The target was a helix-turn-helix conjugative transposon-like domain-containing protein from Paenibacillus, or possibly one domain of it. Its largely helical binding site combined an acidic stretch near the N-terminus with a broad hydrophobic surface.

The target's sequence: MEEQDAKRNEAEDREIEQLIERIVVDHDEQAMLAFLALFEEDMNVLSKYMRMSKDDAMQSLKLGLLEMVLNNQVIKNRKSKRK

The starting binder, a 126-residue nanobody: QVQLVESGGGLVQAGGSLRLSCAASGRISRIYSMGWYRQAPGKQRELVAAINRVGLTGYGDFVKGRFTISRGNAKNTVYLQMNSLSVEDTAVYYCAAGTSRHPFLPGVPPALYDYWGQGTQVTVSS

Computation supplied every structure and every verdict on binding here, and nothing was measured. Residues are numbered sequentially along each chain, without an antibody scheme. Each mutant was built on the best design so far, the parent, and compared with it.

The first mutation was R53T in CDR2, where the arginine lay against target N9 and D13 and formed salt bridges with E12 and D13. The R53T mutant showed poorer predicted binding. Threonine managed only a hydrogen bond to target D13, and binder R101 lost its bonds to target L38 and D42. A short, neutral side chain probably could not replace arginine on this acidic surface.

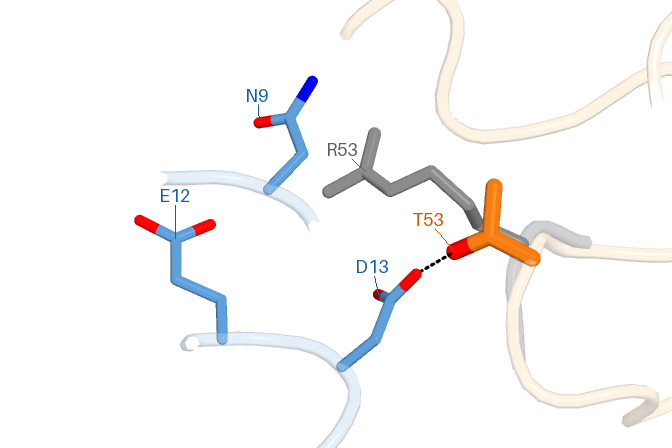
R53T is shown with the old side chain in gray, the new one in orange, and target N9, E12 and D13 in blue. Throughout, dashed lines are the polar contacts of just the one model drawn; only those that persist from model to model count as bonds in the text.

R53K replaced the same salt-bridging arginine with lysine. I'd call it a heavy loser for predicted binding. No reliable pose emerged, so contacts cannot explain why it fell so far. Positive charge alone was apparently insufficient, perhaps because lysine lacks arginine's flat, hydrogen-bonding guanidinium group.

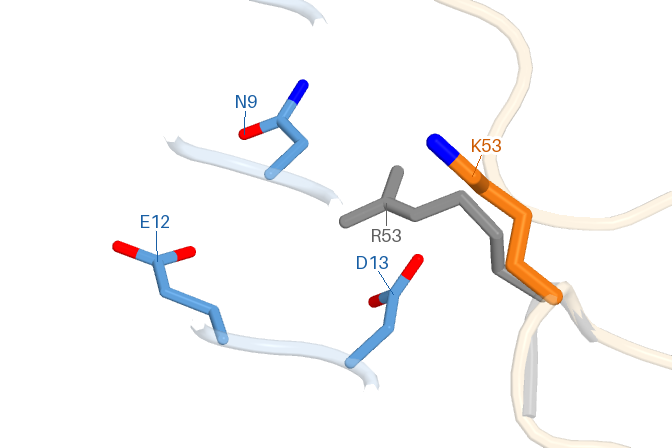
R53K is shown with target N9, E12 and D13.

G58N/R101K changed a CDR2 glycine with no lasting contact and a CDR3 arginine that touched target F39, paired with D42 and hydrogen-bonded to the L38 backbone. The pair left the modelled hold tighter and became the parent. Binder N58 now rested on target M68, while K101 kept target F39 and switched its salt bridge to E12. Either change could have supplied the gain.

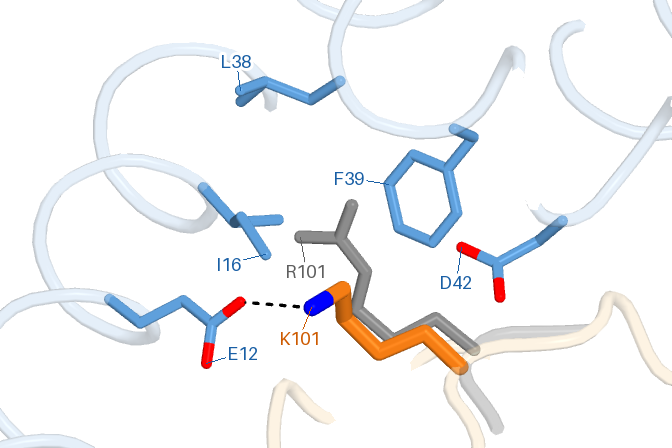
R101K is shown with target E12, I16, L38, F39 and D42.

P103L replaced a CDR3 proline that sat against target D42 and L46. This mutant showed essentially unchanged predicted binding and was not kept. Leucine found no consistent partner, and binder R27 lost its salt bridge to target E2, suggesting that neither this bridge nor the proline's contacts were essential.

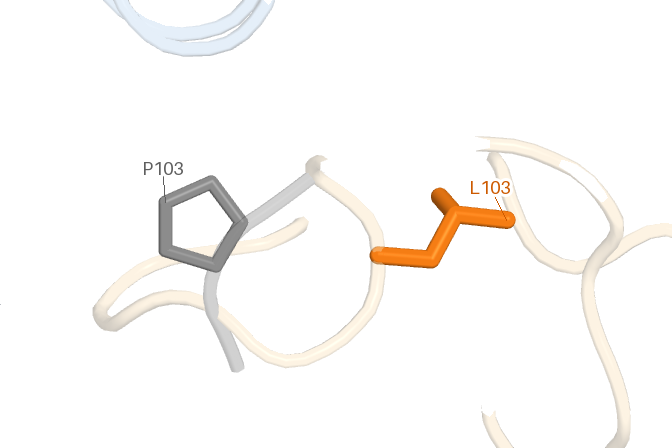
P103L is shown with the old binder overlaid on the new pose.

K101E/P103L/F104R combined that mutation with two CDR3 neighbors. The lysine had engaged target E12 and F39, the proline D42 and L46, and the phenylalanine had only grazed M68. I'd call the trio a predicted winner, and it became the parent.

Binder E101 made no stable contact, but L103 and R104 each formed a backbone hydrogen bond to target D42. The arginine also salt-bridged to D42, lay against target F39 and bonded to the L38 backbone, while binder L105 gained target F39 and D42. The loop seems to have reseated, with R104 taking the role once played by R101, though no single mutation can be credited.

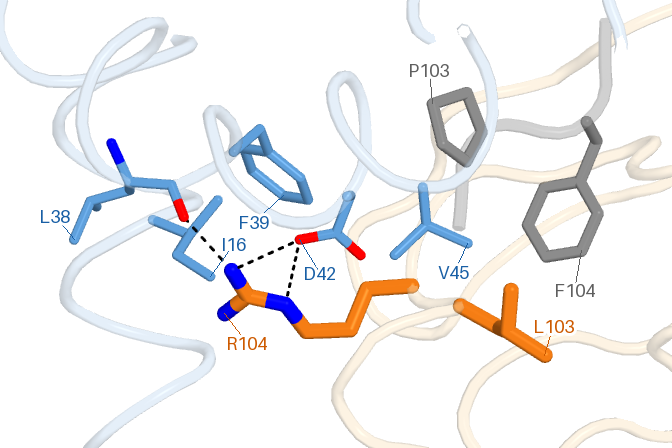
F104R and P103L are shown with target I16, L38, F39, D42 and V45, with the old binder overlaid on the new pose.

L105W changed the CDR3 leucine now touching target F39, D42, L46 and L65. It tightened the computed hold and was carried forward. Tryptophan spread across target D42, M43, L46, L61, L65 and M68, with a backbone hydrogen bond to D42. Binder L56 gained target F39, while binder R104 lost its salt bridge to D42. The broad indole ring probably filled this mostly hydrophobic patch more completely than leucine had.

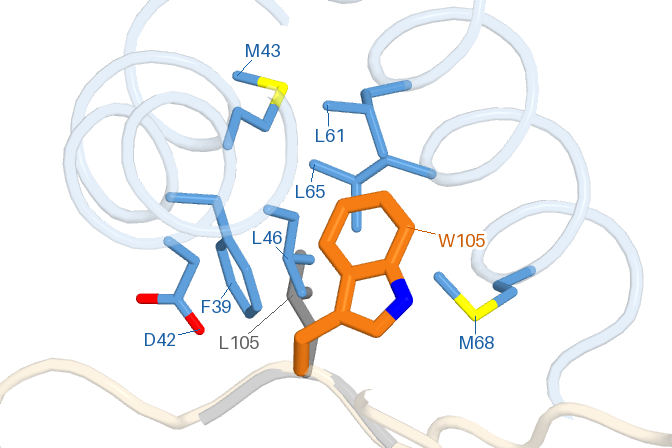
L105W is shown with target F39, D42, M43, L46, L61, L65 and M68.

G55S/H102M/W105Y altered that tryptophan, a CDR2 glycine with a backbone hydrogen bond to target N72, and a CDR3 histidine that by now had no regular partner. The mutant showed about the same predicted binding, so the parent stayed. Binder S55 preserved the bond to N72, and M102 brushed target D42. Tyrosine kept the tryptophan's contacts and added a hydrogen bond to the target's L61 backbone, suggesting that either large aromatic could serve here.

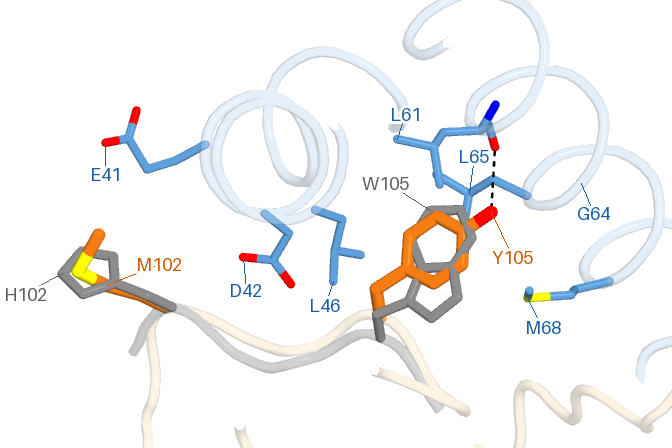
W105Y and H102M are shown with target E41, D42, L46, L61, G64, L65 and M68.

S100D put a negative charge on a CDR3 position with no persistent target contact. I'd call it neutral for predicted binding, and it was not adopted. Aspartate also stayed out of the interface, which probably explains the tolerance. Binder R27 lost its salt bridge to target D5 at no evident cost.

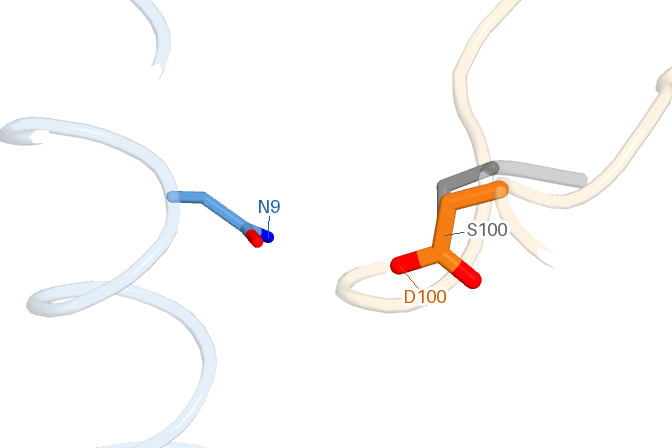
S100D is shown with target N9.

R27T/N52R/T57V replaced the CDR1 arginine that paired with target E2 and D5, plus two CDR2 residues lightly touching target F39 and M68, respectively. It left the modelled hold far looser. Binder T27 merely skimmed target E2, and V57 still grazed M68. New salt bridges, from binder R52 to target E12 and D13 and from binder R104 to E12, did not rescue it. Losing the CDR1 charge pairing may have hurt, as might fitting a bulky arginine into CDR2.

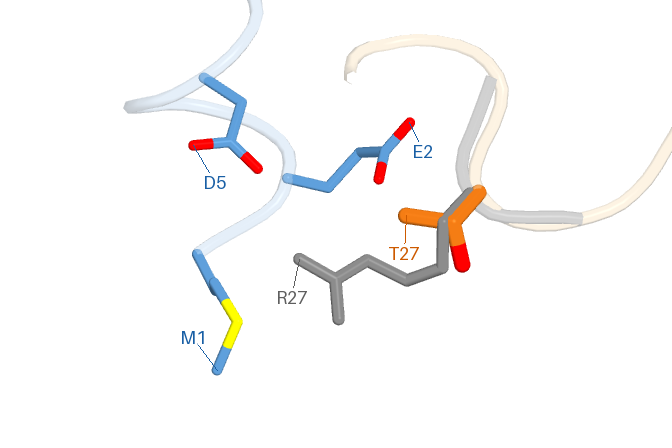
R27T is shown with target M1, E2 and D5.

In I28H/Y32N/L112V, the CDR1 isoleucine had brushed target E2, the CDR1 tyrosine had brushed D13 and I16, and the CDR3 leucine had leaned on Y49. The mutant showed much poorer predicted binding. Valine still reached target Y49, but binder H28 and N32 had no settled contacts. Binder S29 also lost its hydrogen bonds to target E2, and R27 its bridge to D5. The replaced CDR1 residues may have helped position their neighbors, although a cost from L112V cannot be excluded.

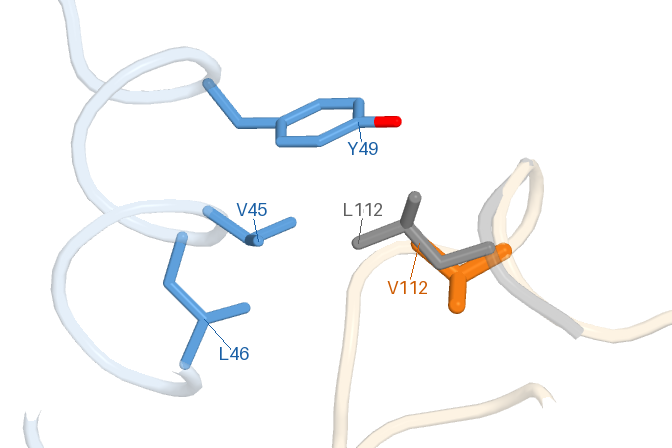
L112V is shown with target V45, L46 and Y49.

I28T changed only the isoleucine at the edge of target E2. It left the computed hold about as it was, and the parent remained. Threonine made the same glancing contact, while binder S29 slipped off target D5. Isoleucine itself was evidently dispensable, perhaps because threonine has a similarly branched shape.

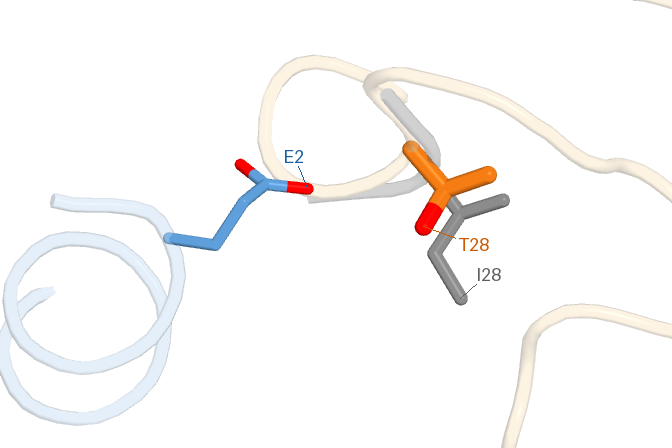
I28T is shown with target E2.

V54H/T57Y enlarged two CDR2 residues. The valine had nestled against target D13, I16, E17 and I20, with a backbone hydrogen bond to N72, while the threonine just reached M68. The mutant showed weaker predicted binding. Histidine retained only target D13 and I16. Tyrosine picked up contact and a backbone bond with target N72, but binder G55 lost its own bond there and L56 lost target F39. The extra bulk may have kept the loop from seating closely.

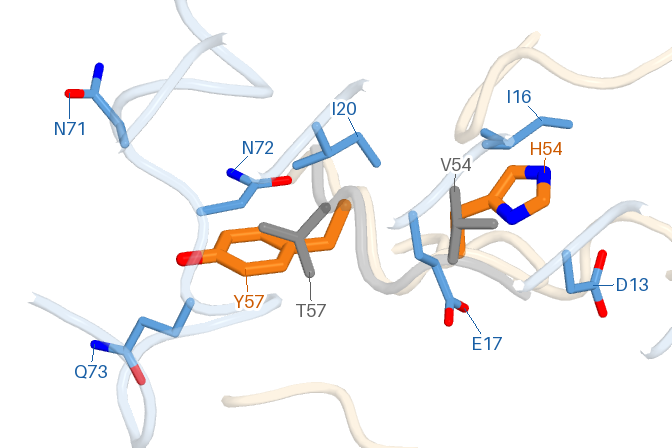
V54H and T57Y are shown with target D13, I16, E17, I20, N71, N72 and Q73.

L56I/P106S changed a CDR2 leucine surrounded by target I20, F35, F39, M68 and V69, and a CDR3 proline resting on M68. I'd call it a predicted loser by a wide margin. Isoleucine reached only target I20 and M68, and serine hardly met M68. Binder R104 and W105 lost their backbone bonds to target D42, although binder H102 gained contacts nearby. Isoleucine's earlier branching may have fitted poorly, and removing proline may have relaxed CDR3, but the effects were not separated.

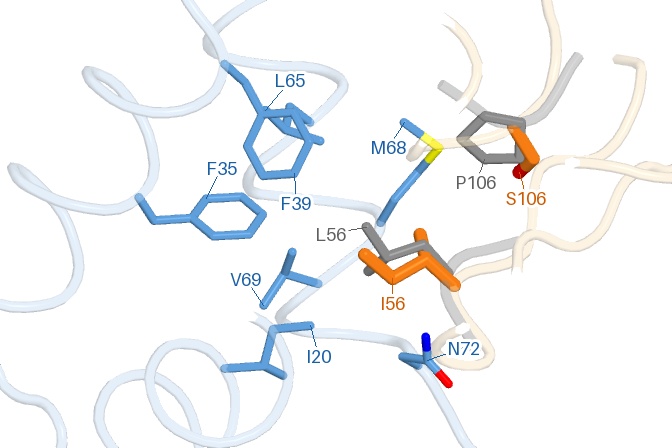
L56I and P106S are shown with target I20, F35, F39, L65, M68, V69 and N72.

R104F/W105L restored two original CDR3 residues, replacing the arginine at target L38, F39 and D42 and the tryptophan on the patch around L46 and L65. The expected hold became far looser. Phenylalanine touched target F39 and L65, and leucine touched M43, L46 and L65, but the hydrogen bonds to L38 and D42 were gone. Binder V54 and L56 also lost some packing. Hydrophobicity alone apparently could not replace those bonds and the tryptophan's reach.

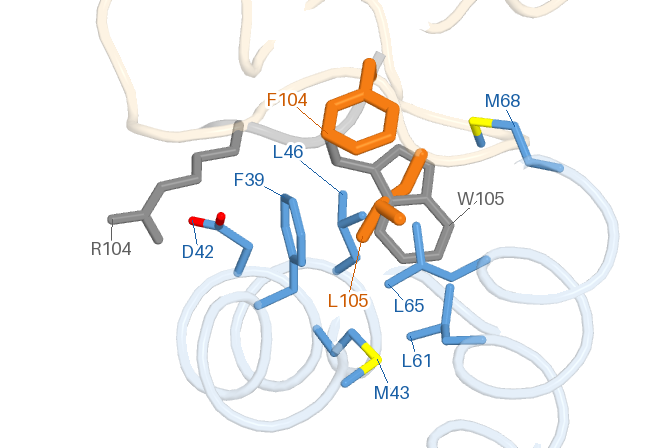
W105L and R104F are shown with target F39, D42, M43, L46, L61, L65 and M68.

Y32W/R53T changed the CDR1 tyrosine that grazed target D13 and I16, and the CDR2 arginine now bonded to target N9 and D13. The mutant showed poorer computed binding. Tryptophan only brushed N9, threonine again hydrogen-bonded to D13, and binder R27 and S29 lost bonds to target D5 and E2, respectively. Binder R30 and R104 found new salt bridges, apparently too little compensation. This agreed with R53T alone, though Y32W may have contributed.

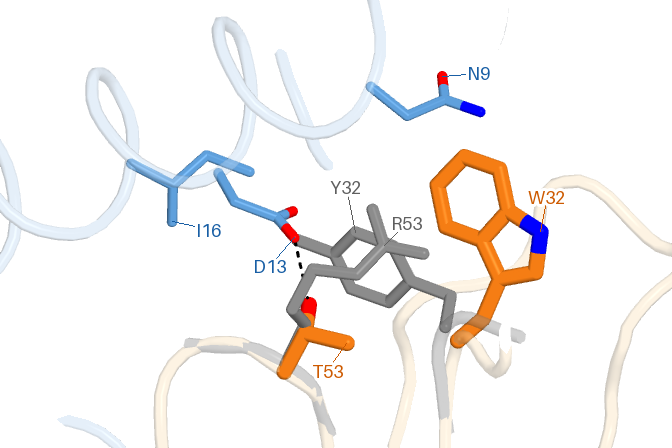
R53T and Y32W are shown with target N9, D13 and I16.

S29E/T57N/N58Y replaced a CDR1 serine that hydrogen-bonded to target E2 and N9 and lay against D5. The two CDR2 residues had touched target M68, the threonine only faintly. I'd call this a loser for predicted binding. Both CDR2 replacements kept those contacts, though binder V54 lost target I20 and G55 lost its bond to N72. Glutamate retained the backbone bond to target N9 but put a negative charge beside E2 and D5, making repulsion a plausible contributor.

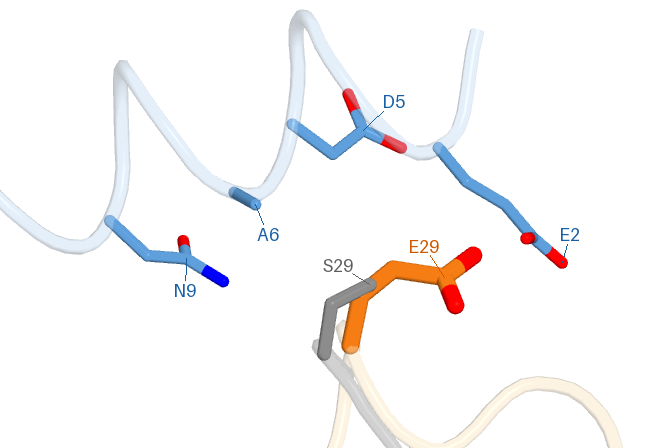
S29E is shown with target E2, D5, A6 and N9.

The best design overall was the parent established by L105W, carrying G58N/R101E/P103L/F104R/L105W relative to the start. It was predicted to bind far better than the starting nanobody, with a confidently modelled interface.

Its sequence: QVQLVESGGGLVQAGGSLRLSCAASGRISRIYSMGWYRQAPGKQRELVAAINRVGLTNYGDFVKGRFTISRGNAKNTVYLQMNSLSVEDTAVYYCAAGTSEHLRWPGVPPALYDYWGQGTQVTVSS

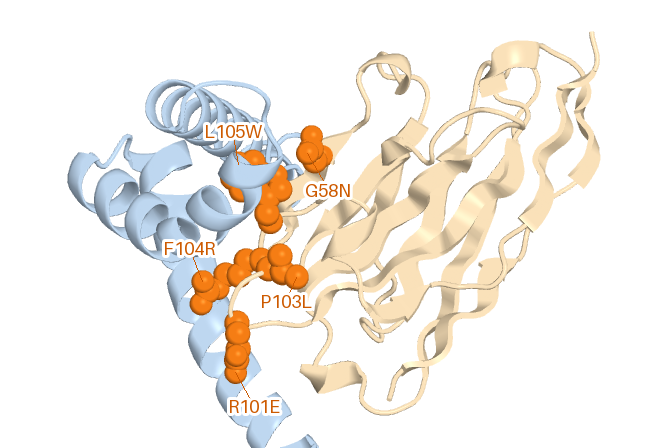
The whole final complex is shown with the target in pale blue, the binder in pale orange, and side chains that differ from the start as orange spheres.

Against this target, the predictions favored a large aromatic at binder position 105, covering target M43, L46, L61, L65 and M68. Tryptophan gave a gain on its own, and tyrosine appeared acceptable. Beside it, the favored CDR3 used R104 to engage target L38, F39 and D42, P106 to meet M68, and V108, P109 and L112 to cover the target's L46 and Y49.

In CDR2, the models favored arginine specifically at 53, facing target N9 and D13. The best design also had a compact valine at 54 and leucine at 56 on the hydrophobic surface around target I20, with binder N58 against target M68. In CDR1, positive R27 and small, polar S29 suited the target's acidic N-terminus.

The predictions argued against threonine or lysine at binder position 53. Less certainly, since these changes came in combinations, they disfavored an acid at 29, bulky rings at 54 and 57, isoleucine at 56, and replacing R27, Y32, N52, R104 or P106. Extra salt bridges were no guarantee of better predicted binding when existing packing and hydrogen bonds were lost.